Biochemist: The target is the bacterial plasmid stabilization system protein ParE.

Target sequence: MPVAQKDMLEIVRYISKTLNNSDAADRLATELIVAAESVLPFPYASPVYTSVRPLKHEYRKQFVQNYIMFYWVDEKKKRVTIARVVYAKSDYKQLLE

Starting minibinder: NNDIEIDLGDTSGKSPRQQELERSVAYFFYYLDALAQDPDPEDRKMYKRNAQRYFKRILELAQ

Predicted complex (target, then binder):
């Protein structure tokens, strides 16, 4: 399972375990849908994530509620790759490659 | 051709409910990724509908 899909599964399970907070999970999904739609029209609007550690891609980060959607622009394929979705207060810097 | 085959990899040792949950997450994320590619209006409408459909399924299976 790709890493971003695994991230999403963990988020949904966590929210569901906190007393059936399905409204919060539904709002996150809706905002992720809106965020995904907005990436390619303005792919460089979100700030570059600056890392001390060398990374394979120039990641950009976009906040969605308390989560960060990390993506990078594949110029060769003219595509966007959504790489991770992580809780903003987590130690996510260690999760990026 | 409305249904996209998603490869879940190794599913041994997982219940049918767990497999369906993982499939639903894979479909949801597939349509999120498709939306991120600035599709035309008809495809965008369909991708949003499918993303919402699979997310609802995730909620049902995660409870």
């Amino acid at each position: 399972m790709p890493v971003a899909q695994k991230d999403m599964l963990e988020i949904v399970r966590y929210i569901s375990k906190t007393l059936n907070n399905s409204d919060a999970a539904d709002r996150l999904a809706t905002e992720l849908i809106v965020a995904a739609e907005s990436v390619l029209p303005f792919p460089y609007a979100s700030p570059v994530y600056t890392s001390v550690r060398p990374l394979k891609h120039e990641y950009r980060k976009q906040f969605v509620q308390n989560y960060i959607m990390f993506y990078w622009v594949d110029e060769k394929k003219k595509r966007v790759t959504i790489a991770r979705v992580v809780y903003a207060k987590s130690d996510y810097k260690q999760l990026l490659e | 051709n409305n249904d996209i085959e998603i490869d879940l990899g190794d599913t041994s040792g997982k219940s049918p409910r767990q497999q369906e949950l993982e499939r639903s997450v894979a479909y949801f994320f597939y349509y999120l990724d498709a939306l991120a590619q600035d599709p035309d209006p008809e495809d965008r409408k369909m991708y949003k509908r499918n993303a919402q459909r699979y997310f609802k399924r995730i909620l049902e299976l995660a409870q």

All the structures and binding effects we discuss are predictions, with no measurements behind them.

The first trial makes the binder replacements L35E and K48R. What happens?

Structural biologist: The binder's Leu35 rests against the target's Glu37, while Lys48 touches target Ile33 and forms a salt bridge with that same glutamate. The pair is predicted to weaken binding, so the starting design remains our baseline. No reliable bound structure emerges. Arginine keeps the positive charge, but a new carboxylate beside target Glu37 may be repelled.

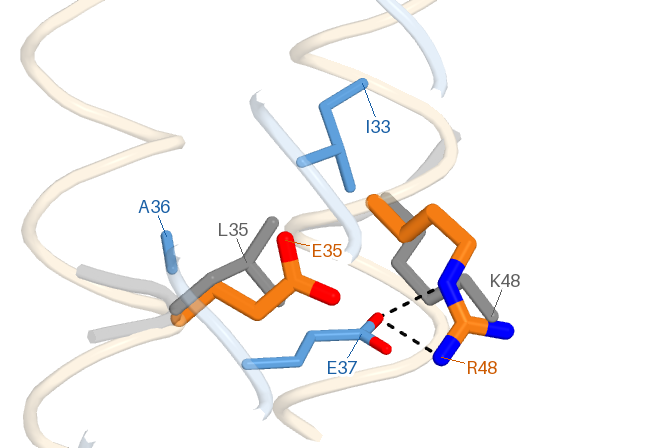
L35E and K48R near target Ile33, Ala36 and Glu37, with old side chains gray, new ones orange and target residues blue. Only one of the repeated predictions is pictured each time, with dashes for its possible hydrogen bonds; the text counts only contacts that most of the models share.

Biochemist: What about D33L with F55L?

Structural biologist: Binder Asp33 makes a salt bridge to target Arg79, and Phe55 covers the target's Ala25 and Ala29. Predicted affinity is lower, and the binder's placement becomes uncertain. Leucine can neither pair with a charge nor cover as much surface as a phenyl ring, so either replacement could be responsible.

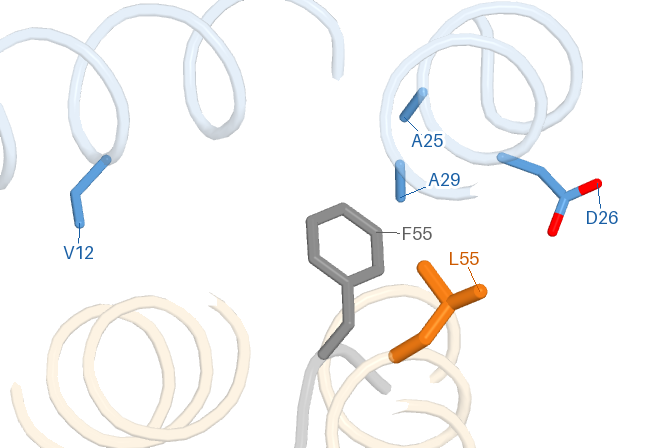
F55L beside target Val12, Ala25, Asp26 and Ala29.

Biochemist: And Q37T with I58Y?

Structural biologist: Gln37, ending the binder's second helix, touches target Arg79 and Val80 and hydrogen-bonds to the latter's backbone. Ile58, in the third helix, meets target Val12. This variant comes out far ahead in the prediction and becomes the baseline.

Thr37 keeps the backbone bond, while Tyr58 lies against target Leu9 and Val12 and hydrogen-bonds to the Leu9 backbone. Binder Ala36 gains contact with target Val39 and Val80, and binder Arg44 bonds to the backbone of target Glu37, although the Asp33 salt bridge is lost. Tyrosine's reach and a closer fit around threonine may both help.

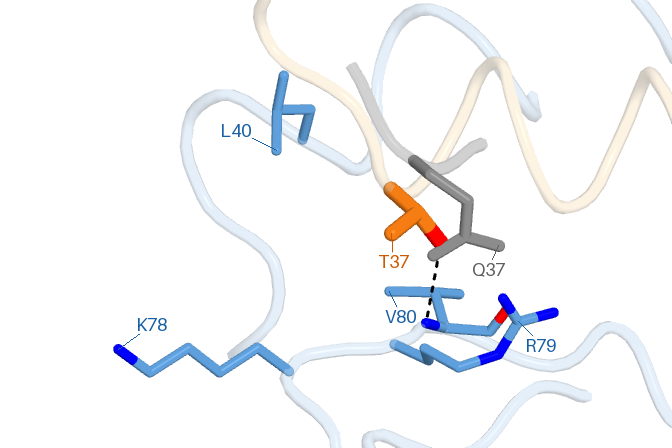
Q37T with target Leu40, Lys78, Arg79 and Val80.

Biochemist: How do F28V and L32A fare on that baseline?

Structural biologist: Both sit in the binder's second helix. Phe28 contacts the target's Ala29, Leu32 and Ile33, and the binder's own Leu32 nestles among target Leu32, Ile33, Ala36 and Ile82. The result is expected to be a much weaker binder. It has no dependable docking position, plausibly because the smaller side chains leave this hydrophobic patch unfilled.

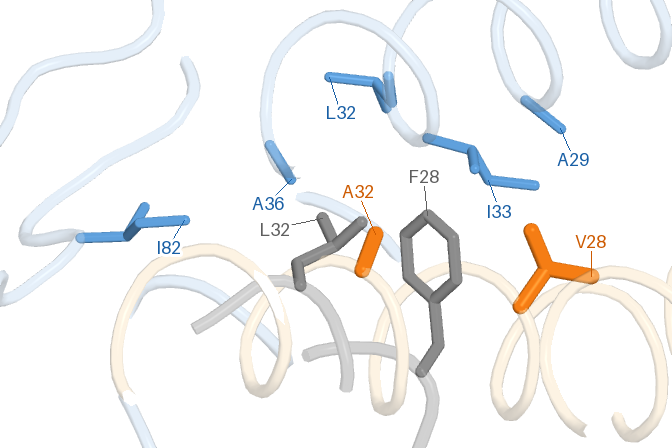
L32A and F28V facing target Ala29, Leu32, Ile33, Ala36 and Ile82.

Biochemist: What do L32K and D38F do?

Structural biologist: Binder Leu32 occupies that patch, whereas Asp38, in a binder loop, only grazes target Leu40. Together the replacements are predicted to be strongly deleterious. The new contacts are uncertain, but burying lysine's charge among nonpolar side chains is a likely cost. The phenylalanine could also disturb the loop.

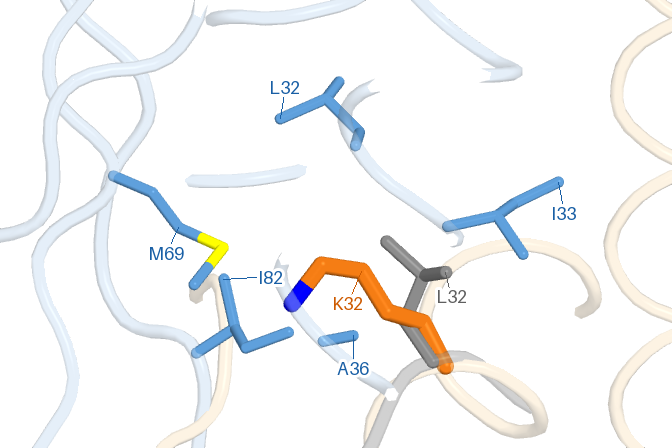
L32K laid onto the baseline's pose, among target Leu32, Ile33, Ala36, Met69 and Ile82.

Biochemist: Next, L8Y with F29M?

Structural biologist: Leu8, in the binder's first helix, brushes target Met1. Phe29, in the second, contacts target Ala4, Gln5, Met8, Ile82 and Val85. Predicted affinity is higher, and both replacements carry forward. Tyr8 has no consistent target contact, while Met29 retains target Gln5, Met8 and Ile82. Flexible methionine may fit more comfortably than a rigid ring, though the contacts alone don't explain the gain.

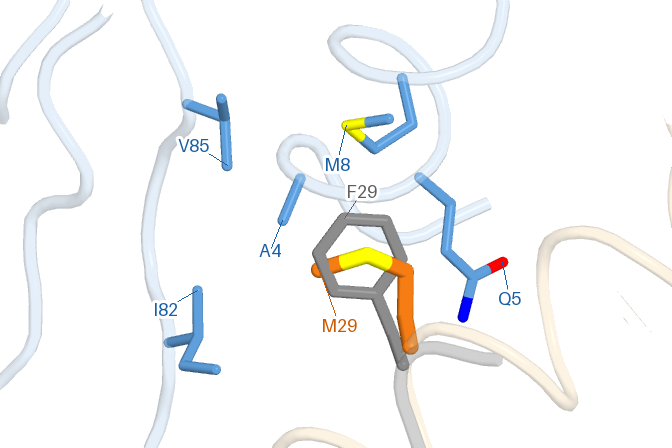
F29M with target Ala4, Gln5, Met8, Ile82 and Val85.

Biochemist: What happens with L32E and R44K?

Structural biologist: Binder Leu32 still fills the hydrophobic patch. Arg44, in the third helix, touches target Leu40 and bonds to the backbone of target Glu37. This trial falls far behind in the prediction, without a trustworthy model of the complex. Stripping water from a glutamate to bury it is probably costly, and lysine may not reproduce arginine's contacts.

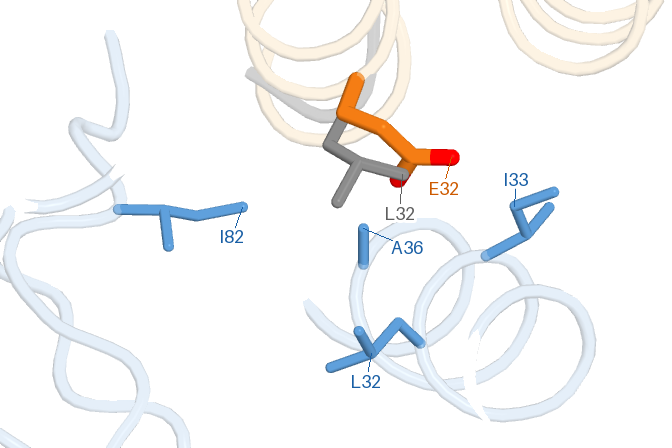
L32E superimposed on the baseline's pose, with target Leu32, Ile33, Ala36 and Ile82.

Biochemist: And T37S with E42K?

Structural biologist: Binder Thr37 touches target Arg79 and bonds to the backbone of target Val80; binder Glu42 has no regular partner on ParE. The combination is predicted to be neutral, so the baseline stays. Ser37 preserves both interactions, suggesting that threonine's methyl group is dispensable, and Lys42 stays off the interface. Binder Arg44 loses its bond to target Glu37, while binder Lys48 gains contact there.

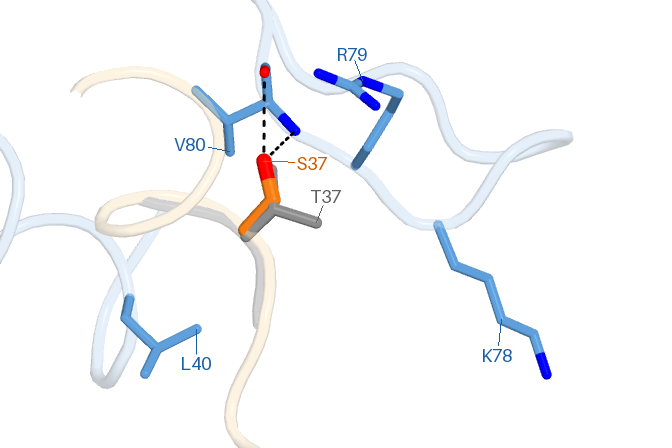
T37S beside target Leu40, Lys78, Arg79 and Val80.

Biochemist: How about F28D and R44L?

Structural biologist: The binder's Phe28 lies over target Ala29, Leu32 and Ile33, and its Arg44 engages target Glu37 and Leu40. Replacing them is predicted to weaken binding greatly, and the binder finds no convincing position. Aspartate presumably puts a charge against a nonpolar surface, while leucine's side chain cannot donate arginine's hydrogen bond.

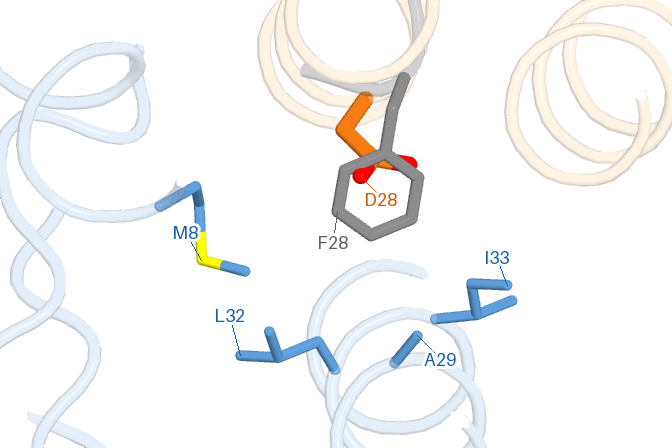
F28D laid onto the baseline's pose, near target Met8, Ala29, Leu32 and Ile33.

Biochemist: What comes of D38E with F55I?

Structural biologist: Binder Asp38 skims target Leu40, and Phe55, in the third helix, spans target Val12, Ala25 and Ala29. Predicted affinity is much lower. Glu38 remains peripheral, but Ile55 touches target Leu9 in place of Ala25, and the binder shifts. Its Phe28 slides from target Ala29 and Leu32 toward Gln5, Met8 and Leu9, and its Glu22 leaves target Met1. A branched side chain may be a poor substitute for a flat ring over those alanines.

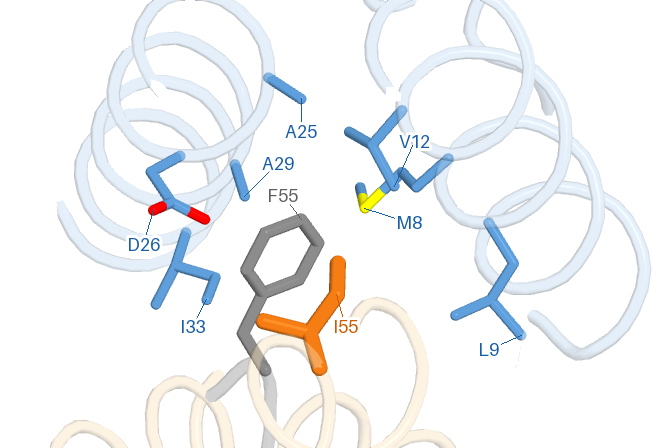
F55I with target Met8, Leu9, Val12, Ala25, Asp26, Ala29 and Ile33.

Biochemist: And E22Y with A26N?

Structural biologist: In the binder's second helix, Glu22 leans on target Met1 and Ala26 just reaches target Gln5. The variant comes out far behind in the prediction. With no well-defined complex, contacts can't tell us why. Larger side chains might crowd this edge, and asparagine favors helices less than alanine does.

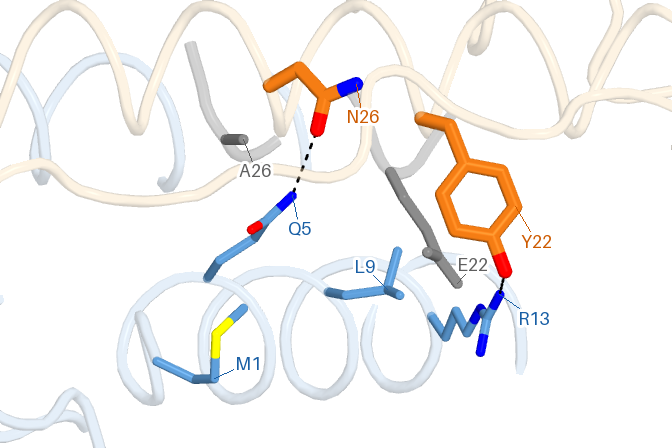
E22Y and A26N near target Met1, Gln5, Leu9 and Arg13.

Biochemist: What about A36M and A51W?

Structural biologist: The binder's Ala36 sits against target Val39 and Val80, and its Ala51 against target Ile33. This pair is predicted to be highly deleterious, leaving the bound arrangement unresolved. The alanines seem to lie where the proteins approach closely, so extra bulk at either could hold them apart.

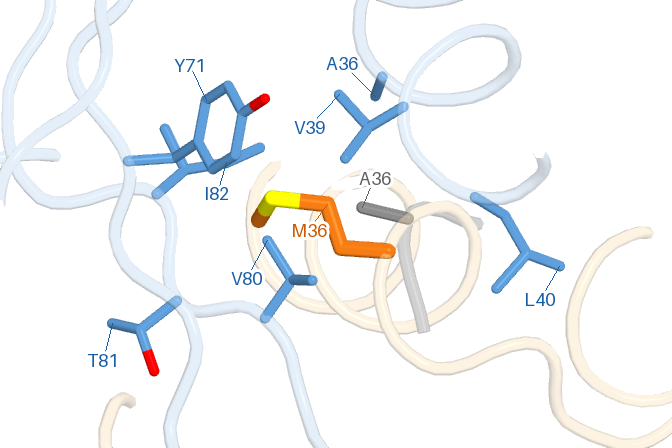
A36M overlaid on the baseline's pose, with target Ala36, Val39, Leu40, Tyr71, Val80, Thr81 and Ile82.

Biochemist: How does R23Y with R44K compare?

Structural biologist: Binder Arg23 has no lasting target contact, while Arg44 touches target Leu40 and bonds to the backbone of target Glu37. We should expect a much weaker binder. Tyr23 also lacks a partner, and Lys44 scarcely reaches Glu37. Binder Lys48 moves from target Ile33 to Glu37, and binder Ala62 loses its backbone hydrogen bond to target Lys17. Arginine's reach may matter, but its hydrogen bond also disappears in the neutral T37S and E42K trial, so that loss alone is an unlikely explanation.

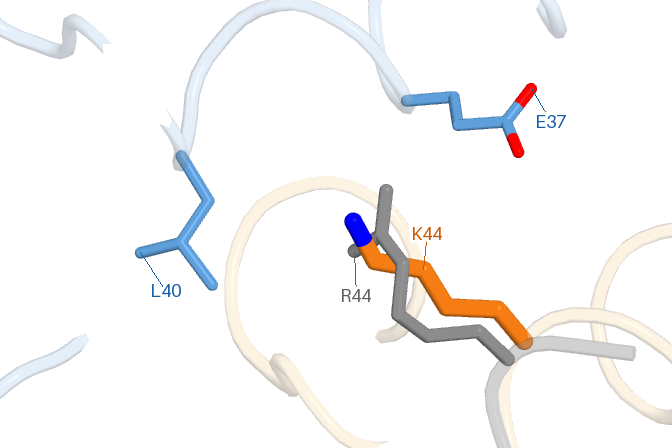
R44K beside target Glu37 and Leu40.

Biochemist: And A26G together with L32E?

Structural biologist: Binder Ala26 lightly touches target Gln5, and binder Leu32 sits in the patch around target Ile33 and Ile82. Predicted affinity is far lower, with no reliable placement. Glycine may loosen the helix, but every trial replacing this leucine fares badly, which suggests the patch needs its nonpolar bulk.

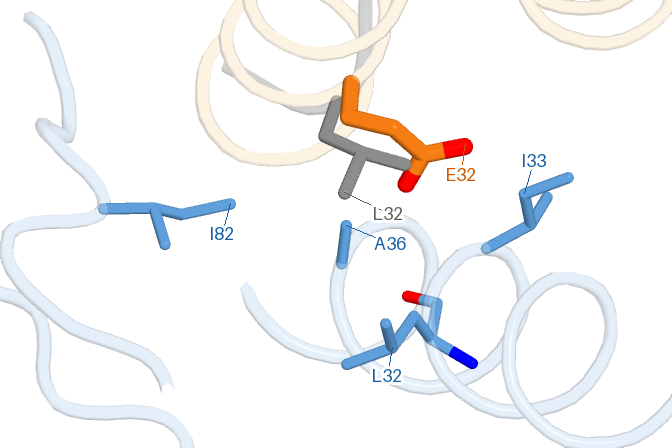
L32E laid onto the baseline's pose, facing target Leu32, Ile33, Ala36 and Ile82.

Biochemist: What do E22I and T37V give?

Structural biologist: Binder Glu22 contacts target Met1, and Thr37 meets target Arg79 and bonds to the Val80 backbone. These replacements are predicted to weaken binding sharply, and the new contacts can't be assigned. Valine resembles threonine in shape but lacks the hydroxyl that serine keeps, so it may leave the target's backbone without a partner. Ile22 could contribute too.

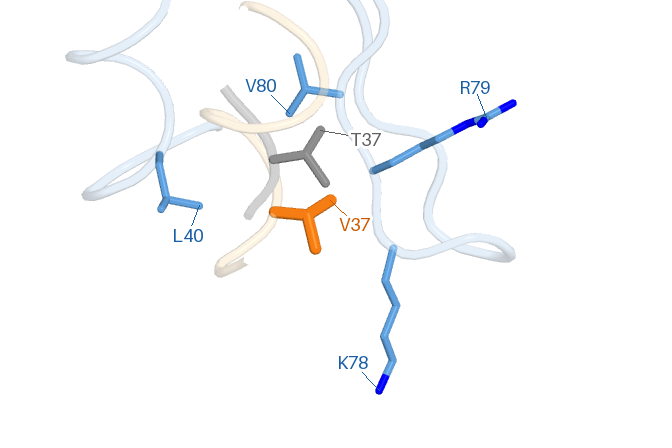
T37V superimposed on the baseline's pose, with target Leu40, Lys78, Arg79 and Val80.

Biochemist: How about Y54H with A62L?

Structural biologist: Both are in the binder's third helix. Tyr54 makes no consistent target contact, and the backbone of Ala62 hydrogen-bonds to target Lys17. The pair is predicted to be beneficial and joins the baseline. His54 stays off the interface, while Leu62 keeps the backbone bond and reaches target Val12. That added hydrophobic contact is a plausible reason, though the replacements aren't assessed separately.

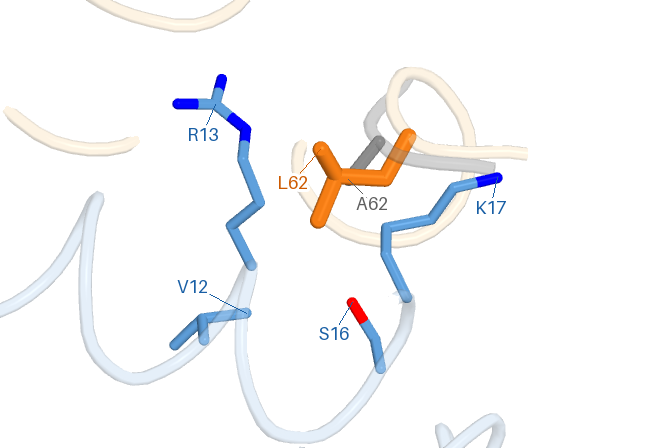
A62L with target Val12, Arg13, Ser16 and Lys17.

Biochemist: Which design is best overall?

Structural biologist: The one carrying L8Y, F29M, Q37T, Y54H, I58Y and A62L. Its interface is confidently modelled, and its predicted affinity is far higher than the starting design's.

Its sequence: NNDIEIDYGDTSGKSPRQQELERSVAYFMYYLDALATDPDPEDRKMYKRNAQRHFKRYLELLQ

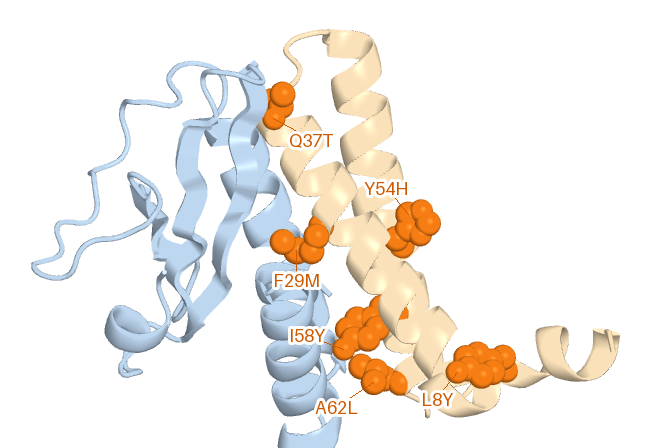
The whole final complex, with the target pale blue, the binder pale orange and side chains that differ from the start as orange spheres.

Biochemist: So what does ParE want from a binder?

Structural biologist: The predictions favor a hydrophobic face built from the binder's second and third helices, though paired replacements make each position's preference an inference. Binder Phe28 and Leu32 supply nonpolar bulk around target Leu32 and Ile33, with flexible Met29 against target Met8 and Ile82. Rings suit binder positions 55 and 58: phenylalanine over target Ala25 and Ala29, and tyrosine bonding to the backbone of target Leu9. Leucine at 62 extends the cover over target Val12.

At the edge, they favor a small hydroxyl-bearing side chain at binder position 37 for the backbone of target Val80, and arginine at 44 near target Glu37 and Leu40. The final model also pairs binder Asp33 with target Arg79, and binder Lys48 with target Glu37.

On the binder, the predictions argue against charged or smaller side chains at 28 and 32, bulk in place of the alanines at 36 and 51, an acid at 35, and giving up the ring at 55 or hydrogen bonding at 37.